Design review of a minibinder against a cyclophilin-like target

This site on a cyclophilin-like protein poses a problem of mixed chemistry. Its strands and loops display aromatic and aliphatic side chains among carboxylates, hydroxyls and amides, so a binder has to cover nonpolar surface while leaving the polar groups either a partner or access to water.

Target sequence: MATRKIKNGTKIKMHFGSKVIPGILNDSEPSRELISRLPYTVQASRYEFDVCGVMDEPLSFGDEDLVPGWKNGDIDFTTQGDYFTILFDNEENCYGEFVNLGVIDCDPSTMASLKGSFDILIELA

Starting binder, 68 residues: MSEAERAEELARELKRLGLSPETMVKVVQRRFPEVTGIMLVVLVESILKSAGVSSEEIREALRRVAAQ

The predicted pose of the binder on its target:
Amino acid sequence: MATRKIKNGTKIKMHFGSKVIPGILNDSEPSRELISRLPYTVQASRYEFDVCGVMDEPLSFGDEDLVPGWKNGDIDFTTQGDYFTILFDNEENCYGEFVNLGVIDCDPSTMASLKGSFDILIELA
Amino acid sequence: MSEAERAEELARELKRLGLSPETMVKVVQRRFPEVTGIMLVVLVESILKSAGVSSEEIREALRRVAAQ
């Protein structure tokens, strides 16, 4: 399961083609902004430890929304190029600073089977 | 040499060279081929900030490279 836990979050589904990855968004301002856009599509690609892509419409955030590094299963946003990302591995060597939007609601190993590029459709569960 | 030491060395080099931010991003990609995905974005920010590039210029450069 994802390392970070969210109490009373908003359940979502993320469609990677035919594969559906469940998630839970927190109640932060950037997460509420994302929720207001759903259903929303992000073009993204699979990399060694994450799936990420640029959001056409960046999210607003404050300093209180930033967390150091990541935990496996995090759904994050970064302002350095306005990336949506799901980080599913290598938390023991984490670095950087991210806006945490939520977590996947499945074992992060499920993400390992995703390959290539996707138009990720994100919707309320 | 650690990744952090390599990053610091590259930042000093880029500060001297006067390259466009977009070109700097491409240099980082070439010098750190093992770093991909969001980790490359984080690394680019760190290196380019140390080289004196503003956050807005870094953001724009990353978006331009991503569009290619």
């Amino acid at each position: 399961m994802a390392t970070r836990k969210i109490k009373n979050g908003t359940k979502i589904k993320m469609h990677f083609g035919s594969k559906v990855i469940p998630g839970i968004l927190n109640d932060s301002e950037p997460s509420r902004e994302l929720i207001s856009r759903l259903p929303y599509t992000v073009q993204a690609s699979r990399y060694e430890f994450d799936v990420c892509g640029v959001m056409d419409e960046p999210l607003s955030f404050g300093d209180e929304d930033l967390v150091p590094g990541w935990k496996n299963g995090d759904i994050d946003f970064t302002t350095q190029g306005d990336y949506f990302t799901i980080l599913f591995d290598n938390e023991e060597n984490c670095y950087g600073e991210f806006v945490n939007l939520g977590v996947i609601d499945c074992d992060p190993s499920t993400m390992a089977s995703l390959k290539g590029s996707f138009d990720i459709l994100i919707e309320l569960a | 040499m650690s990744e952090a030491e390599r990053a610091e060395e590259l930042a000093r080099e880029l500060k001297r060279l006067g390259l466009s931010p977009e070109t700097m991003v491409k240099v980082v990609q070439r010098r750190f081929p093992e770093v991909t995905g969001i980790m490359l974005v984080v690394l680019v920010e760190s290196i380019l900030k140390s080289a004196g590039v503003s956050s807005e210029e870094i953001r724009e450069a990353l978006r331009r490279v991503a569009a290619q």

Every structure and every effect described here is computed rather than measured.

At the start, the binder's helix 3 presents I38, M39, V41, V42 and E45 to the target's strands and loops. Binder T36, in the preceding loop, rests on target Y47, while R59, L62 and R63 of helix 4 face the target loop from Q80 to D82. Each round mutates the incumbent, the best design so far, and is judged against it. Residues belong to the binder unless marked as the target's.

Round 1. The pair under evaluation is E34R and L62A, and the result is predicted to bind far more loosely than the incumbent. Loop residue E34 only grazes target E48, whereas L62 lies against target Q80 and G81. The variant has no reliable placement on the target. Losing the leucine's packing is a plausible cause, but it cannot be separated from the charge reversal.

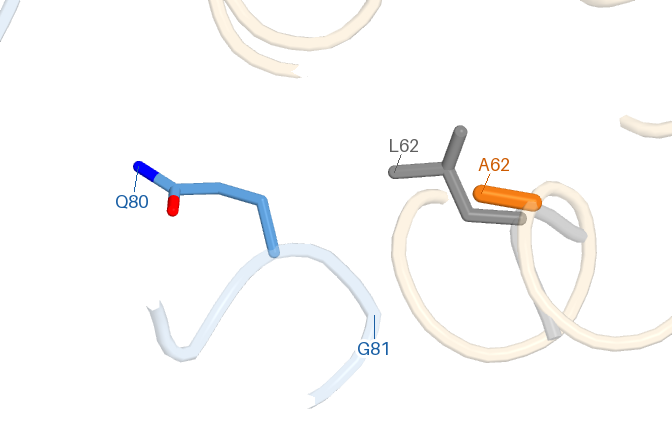
L62A, overlaid on the earlier pose, with the old side chain gray, the new one orange and target Q80 and G81 blue. In every panel, a dashed line is a polar contact in that particular model; the discussion ignores those that don't recur across predictions.

Round 2. In the V42R variant, predicted recognition of the target is far poorer than in the incumbent. V42 sits in helix 3 against the rings of target Y95 and F98. Arginine yields no dependable complex, probably because a long, charged side chain fits badly where a compact hydrocarbon is sheltered.

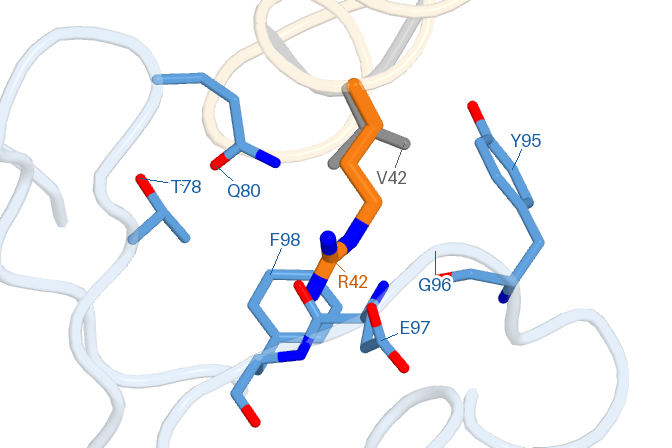
V42R, overlaid on the earlier pose, near target T78, Q80, Y95 and F98.

Round 3. With I38Q and V41I in place, the binder is predicted to fall far short of the incumbent. I38 nestles among target D50, C52, T78, Y83, T85, L87 and F98, and V41 meets target Q80 and Y83. The new arrangement is uncertain. Burying an amide in the isoleucine's pocket may be costly, although the added bulk at 41 could also contribute.

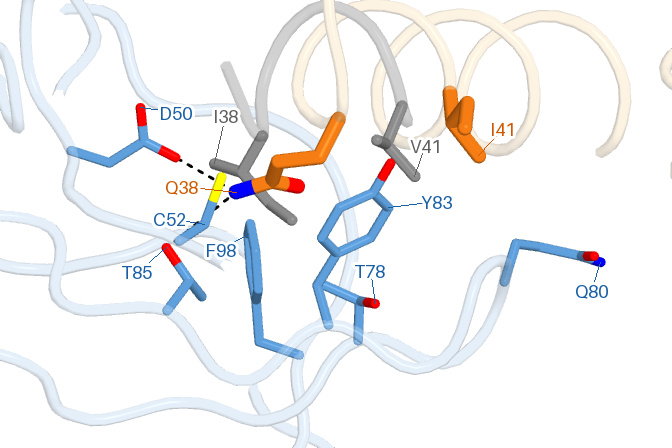
I38Q and V41I with target D50, C52, T78, Q80, Y83, T85 and F98.

Round 4. If L62F is engineered into this binder, the target is expected to find it a much looser partner. Leucine fits against target Q80 and G81, while the phenylalanine variant cannot be positioned with confidence. Glycine exposes the loop's backbone, and a rigid ring may be too large for so close an approach.

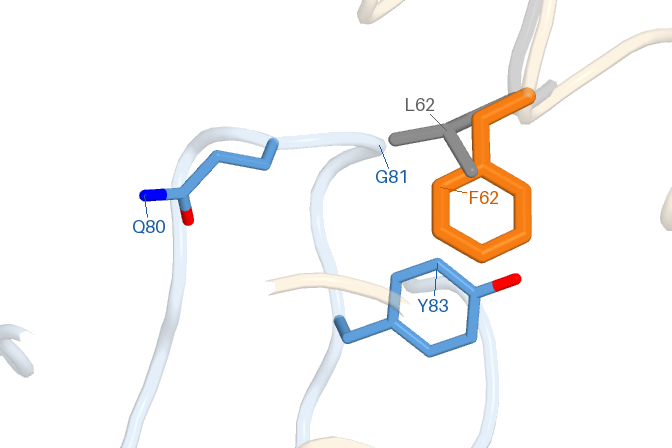
L62F, overlaid on the earlier pose, beside target Q80, G81 and Y83.

Round 5. The modelling suggests that T36M hinders recognition of the target. Threonine leans on target Y47 from the loop before helix 3, and no trustworthy contacts emerge for methionine. A short, branched side chain may support this loop better than a long, flexible one.

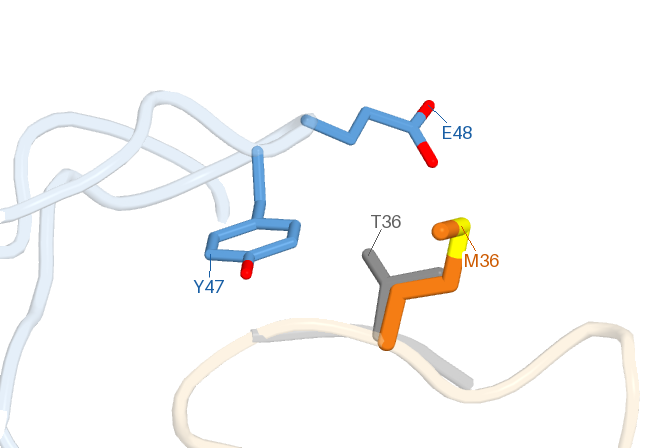
T36M beside target Y47 and E48.

Round 6. Here S46L and A61G are evaluated, and the resulting binder is predicted to be tighter than the incumbent. Serine 46 in helix 3 has no lasting partner, but leucine reaches the ring of target Y95. Position 61 in helix 4 has no steady contact in either form. Elsewhere, I58 gains target Q80, V41 loses it, and T36 leaves target Y47. Added packing or a small shift of the helices could be responsible, and neither mutation is isolated. Both are carried forward.

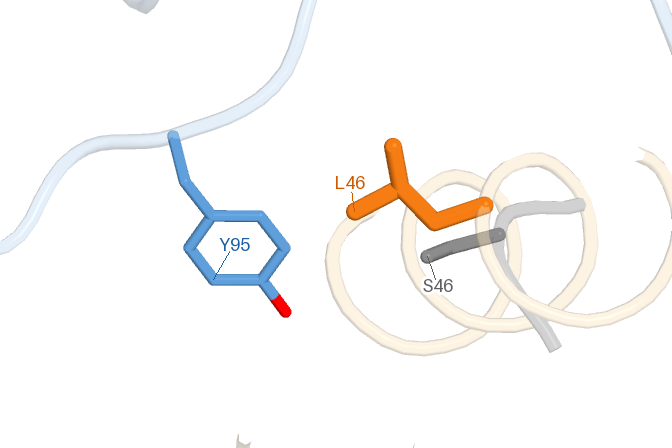
S46L beside target Y95.

Round 7. In the E45A variant, computed recognition improves on the incumbent. Both side chains touch target Q80 from helix 3, and I58 loses its contact with that residue, so added contacts do not explain the gain. Alanine may give the glutamine room and avoid partly burying a charge. E45A joins the incumbent.

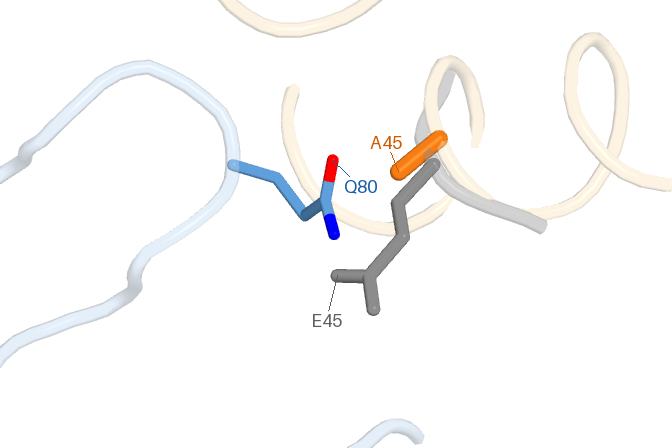
E45A beside target Q80.

Round 8. With I38A in place, the modelled binder underperforms the incumbent by a wide margin. The backbone hydrogen bond to target D50 survives, but of the isoleucine's broad packing only the contact with target T85 remains. V41 picks up target T78, and R63 loses target G81. The likely cost is a pocket left mostly empty.

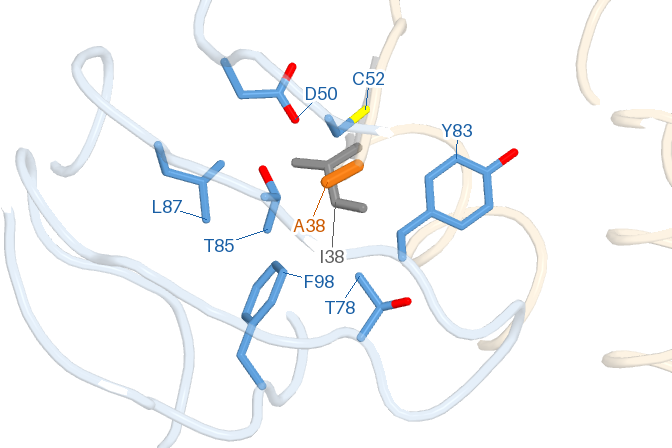
I38A among target D50, C52, T78, Y83, T85, L87 and F98.

Round 9. If I38L, L43Y and L62A are introduced together, the predicted result is a far looser partner. The mutations reshape the pocket residue, enlarge a helix 3 side chain that only brushes target Y95, and shorten the one lying on target Q80 and G81. No convincing bound structure results, so the blame cannot be divided.

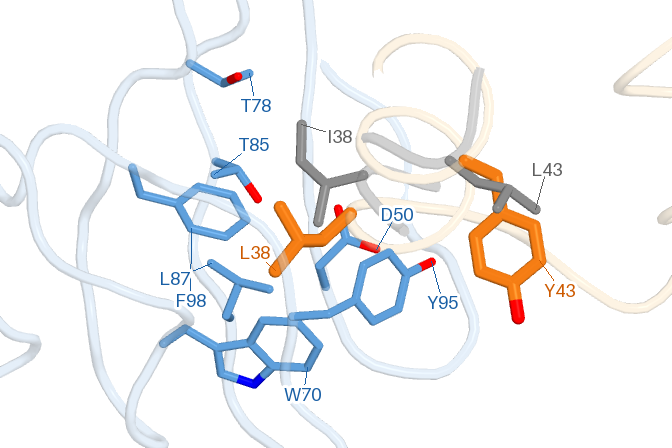
I38L and L43Y, overlaid on the earlier pose, with target D50, W70, T85, Y95 and F98.

Round 10. The modelling suggests that L46Q with R63K leaves recognition about the same. Glutamine merely skims target Y95 and G96. Lysine keeps the salt bridge to target D82 and the packing against target V54 and G81, but lacks arginine's hydrogen bond to the backbone of target M55. V41 regains target Q80. The lost interactions seem dispensable or compensated, and the incumbent stays.

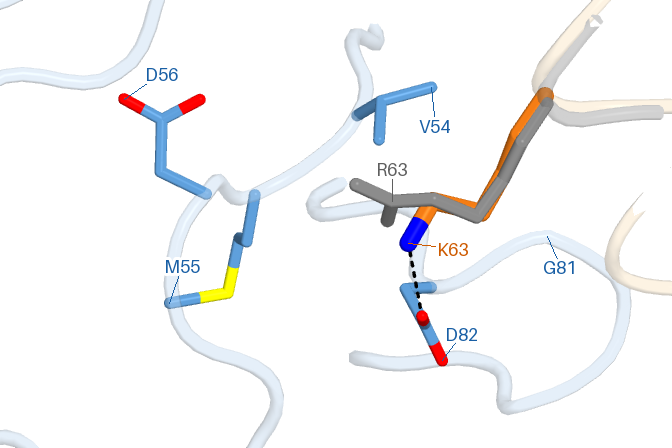
R63K with target V54, M55, G81 and D82.

Round 11. The mutation under evaluation is A45L, and the predicted binding is far looser than the incumbent's. Leucine still contacts target Q80, as R59 now does, but L62 loses that residue and R63 loses target G81. Bulk at 45 appears to disturb the seating of helix 4, consistent with alanine's advantage over glutamate.

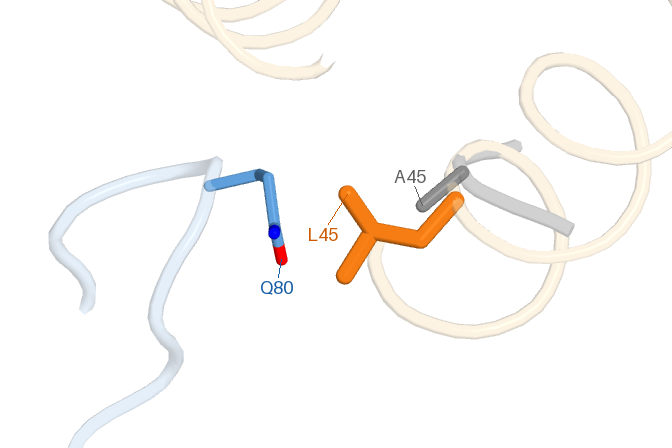
A45L beside target Q80.

Round 12. In the variant carrying A4E and L46D, predicted recognition roughly equals the incumbent's. Position 4 in helix 1 has no stable target contact before or after, and aspartate 46 gives up the leucine's contact with target Y95. Together with round 10, this suggests that the contact adds little by itself. Neither mutation is kept.

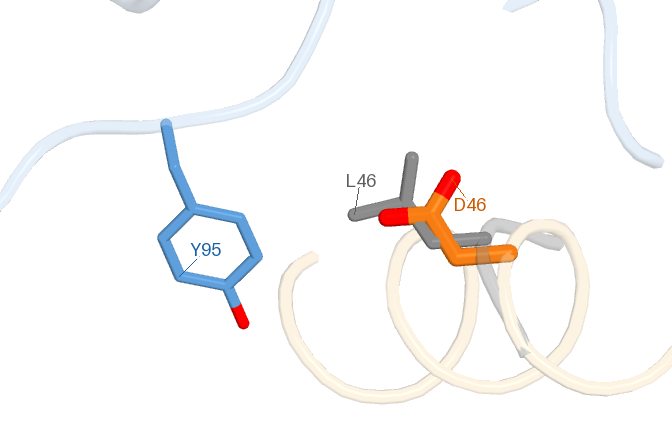
L46D beside target Y95.

Round 13. With L62Y in place, the binder is computed to perform far below the incumbent. Tyrosine lies against target Y83 in place of target Q80 and G81. R63 also loses target G81, although V41 gains target Q80. As with phenylalanine, an aromatic ring seems unable to reproduce leucine's fit against this loop.

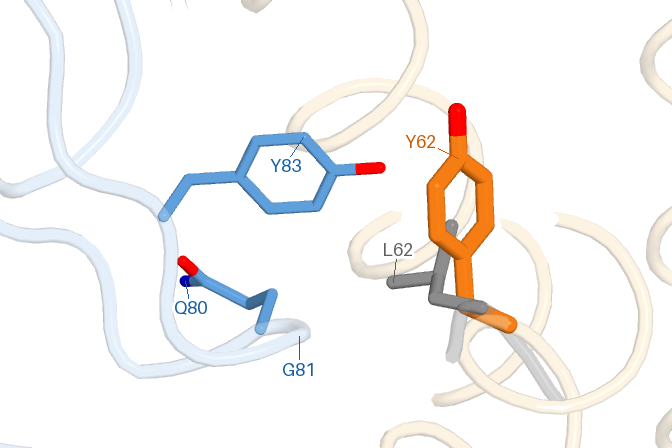
L62Y with target Q80, G81 and Y83.

Round 14. If G37S and R59H are built in, the target is expected to find the binder a much looser partner. Loop residue G37 lightly touches target Y47, D50 and C52, and R59 forms a salt bridge with target D82. The variant's placement is unresolved. Serine could crowd or strain the loop, and a mostly neutral histidine is unlikely to keep the ion pair, but the effects are confounded.

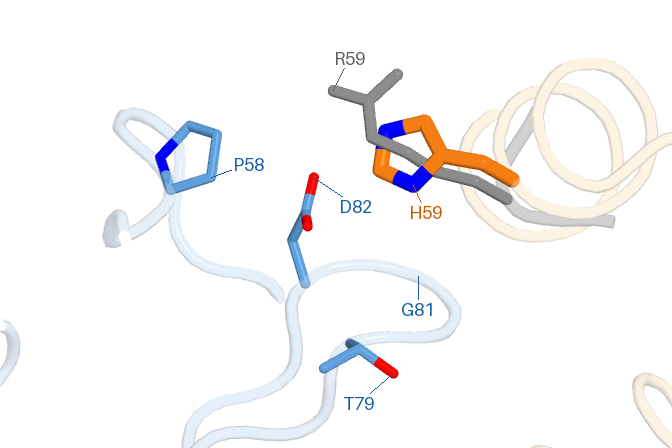
R59H with target P58, T79, G81 and D82.

Round 15. The modelling suggests that I38W severely hinders recognition. Isoleucine fills the pocket around target C52, T85 and L87, whereas tryptophan gives no reliable complex. The indole is probably too large, which, alongside the alanine result, points to a narrow range of acceptable sizes.

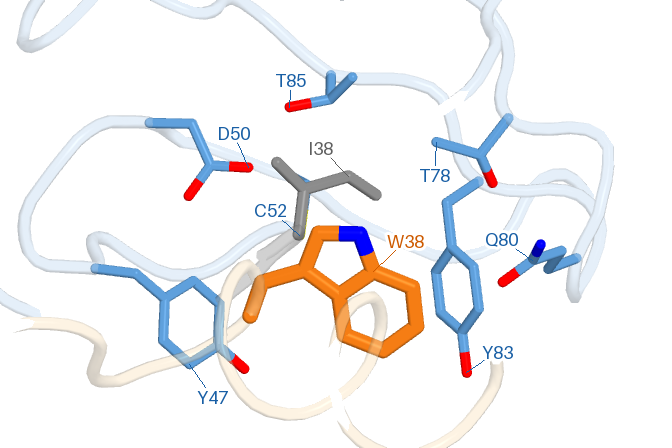
I38W among target Y47, D50, C52, T78, Y83 and T85.

Round 16. Under evaluation are E3R, L40Q and R59S, and the resulting binder is predicted to be tighter than the incumbent. Position 3 in helix 1 remains without a partner, and position 40 in helix 3 still only grazes target Y95. Serine 59 trades the salt bridge with target D82 for contact with target Q80 and a hydrogen bond to the backbone of target G81. S55 and I58 now meet target Q80, S55 with a hydrogen bond, while R63 loses its bond to target M55. A shorter residue at 59 may let helix 4 settle closer, though no single mutation can be credited. All three are carried forward.

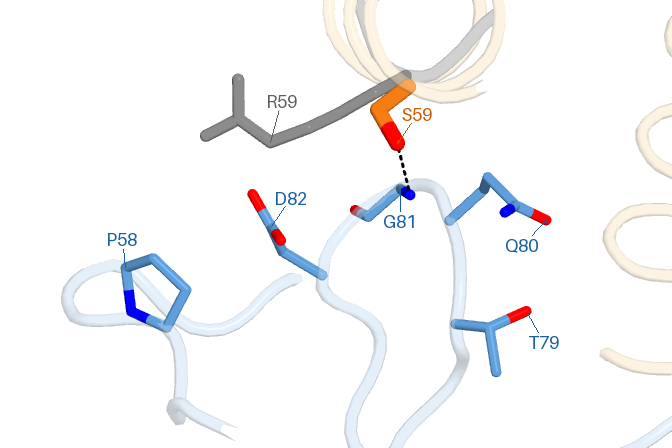
R59S with target T79, Q80, G81 and D82.

Round 17. In the variant with A45G and I58L, modelled recognition is far poorer than in the incumbent. Position 45 touches target Q80 only lightly in both designs, and position 58 stays against it, yet S55 and S59 both lose that glutamine, including the S55 hydrogen bond. Glycine may loosen helix 3, or the altered branching at 58 may shift helix 4.

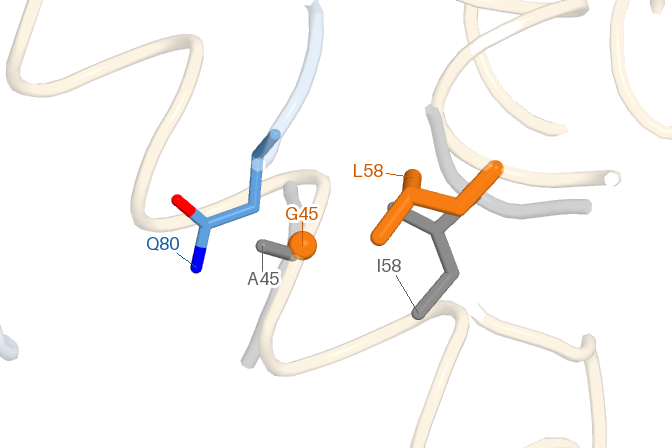
A45G and I58L around target Q80.

Round 18. With V35F in place, the binder approximately matches the incumbent in the prediction. The loop valine scarcely reaches target Y95, while phenylalanine rests against it, but M39 loses target F49. The gain and loss may cancel, and the mutation is not retained.

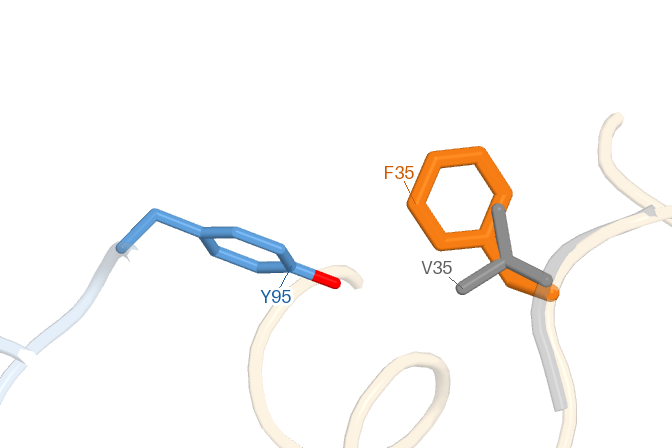
V35F beside target Y95.

Round 19. If S55A is engineered into this binder, it is expected to become a far looser partner. Serine in helix 4 both touches and hydrogen-bonds to target Q80. Alanine does neither, and S59 also loses contact with that residue. Since only a hydroxyl is removed, the bond probably helps hold the glutamine against the helix.

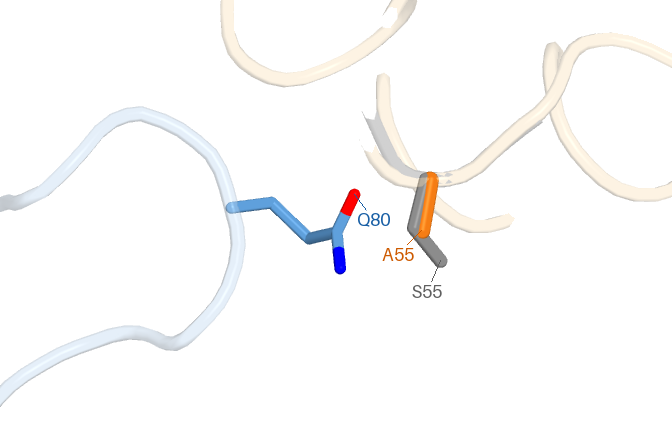
S55A beside target Q80.

The best design overall is the incumbent from round 16, which carries E3R, L40Q, E45A, S46L, R59S and A61G. It ranks far above the start, and its interface is predicted with confidence.

Final sequence: MSRAERAEELARELKRLGLSPETMVKVVQRRFPEVTGIMQVVLVALILKSAGVSSEEISEGLRRVAAQ

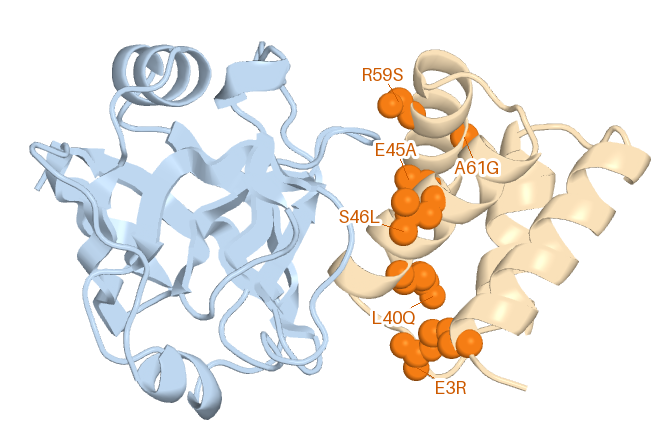
The final complex, with the target pale blue, the binder pale orange and side chains that differ from the start as orange spheres.

The predictions favor a closely fitted nonpolar anchor on helix 3. Isoleucine at 38 fills the pocket formed by target D50, C52, T78, Y83, T85 and L87, and both alanine and tryptophan fare much worse. A compact hydrophobe at 42 suits target Y95 and F98, where arginine does not. M39 covers target F49 and W70, and V41 meets target Y83, although their individual importance is untested.

Around target Q80 and G81, the predictions favor alanine at 45, a serine hydroxyl at 55 and leucine at 62. Isoleucine at 58 and serine at 59 complete that surface, with support only from combined mutations. At 63, either arginine or lysine can pair with target D82. Positions 35 and 46 appear tolerant, and extra packing on target Y95 is not reliably rewarded. The changes to avoid are a large change of size at 38, a long charged residue at 42, bulk at 45, aromatic rings at 62, loss of the hydroxyl at 55 and, less severely, methionine at 36.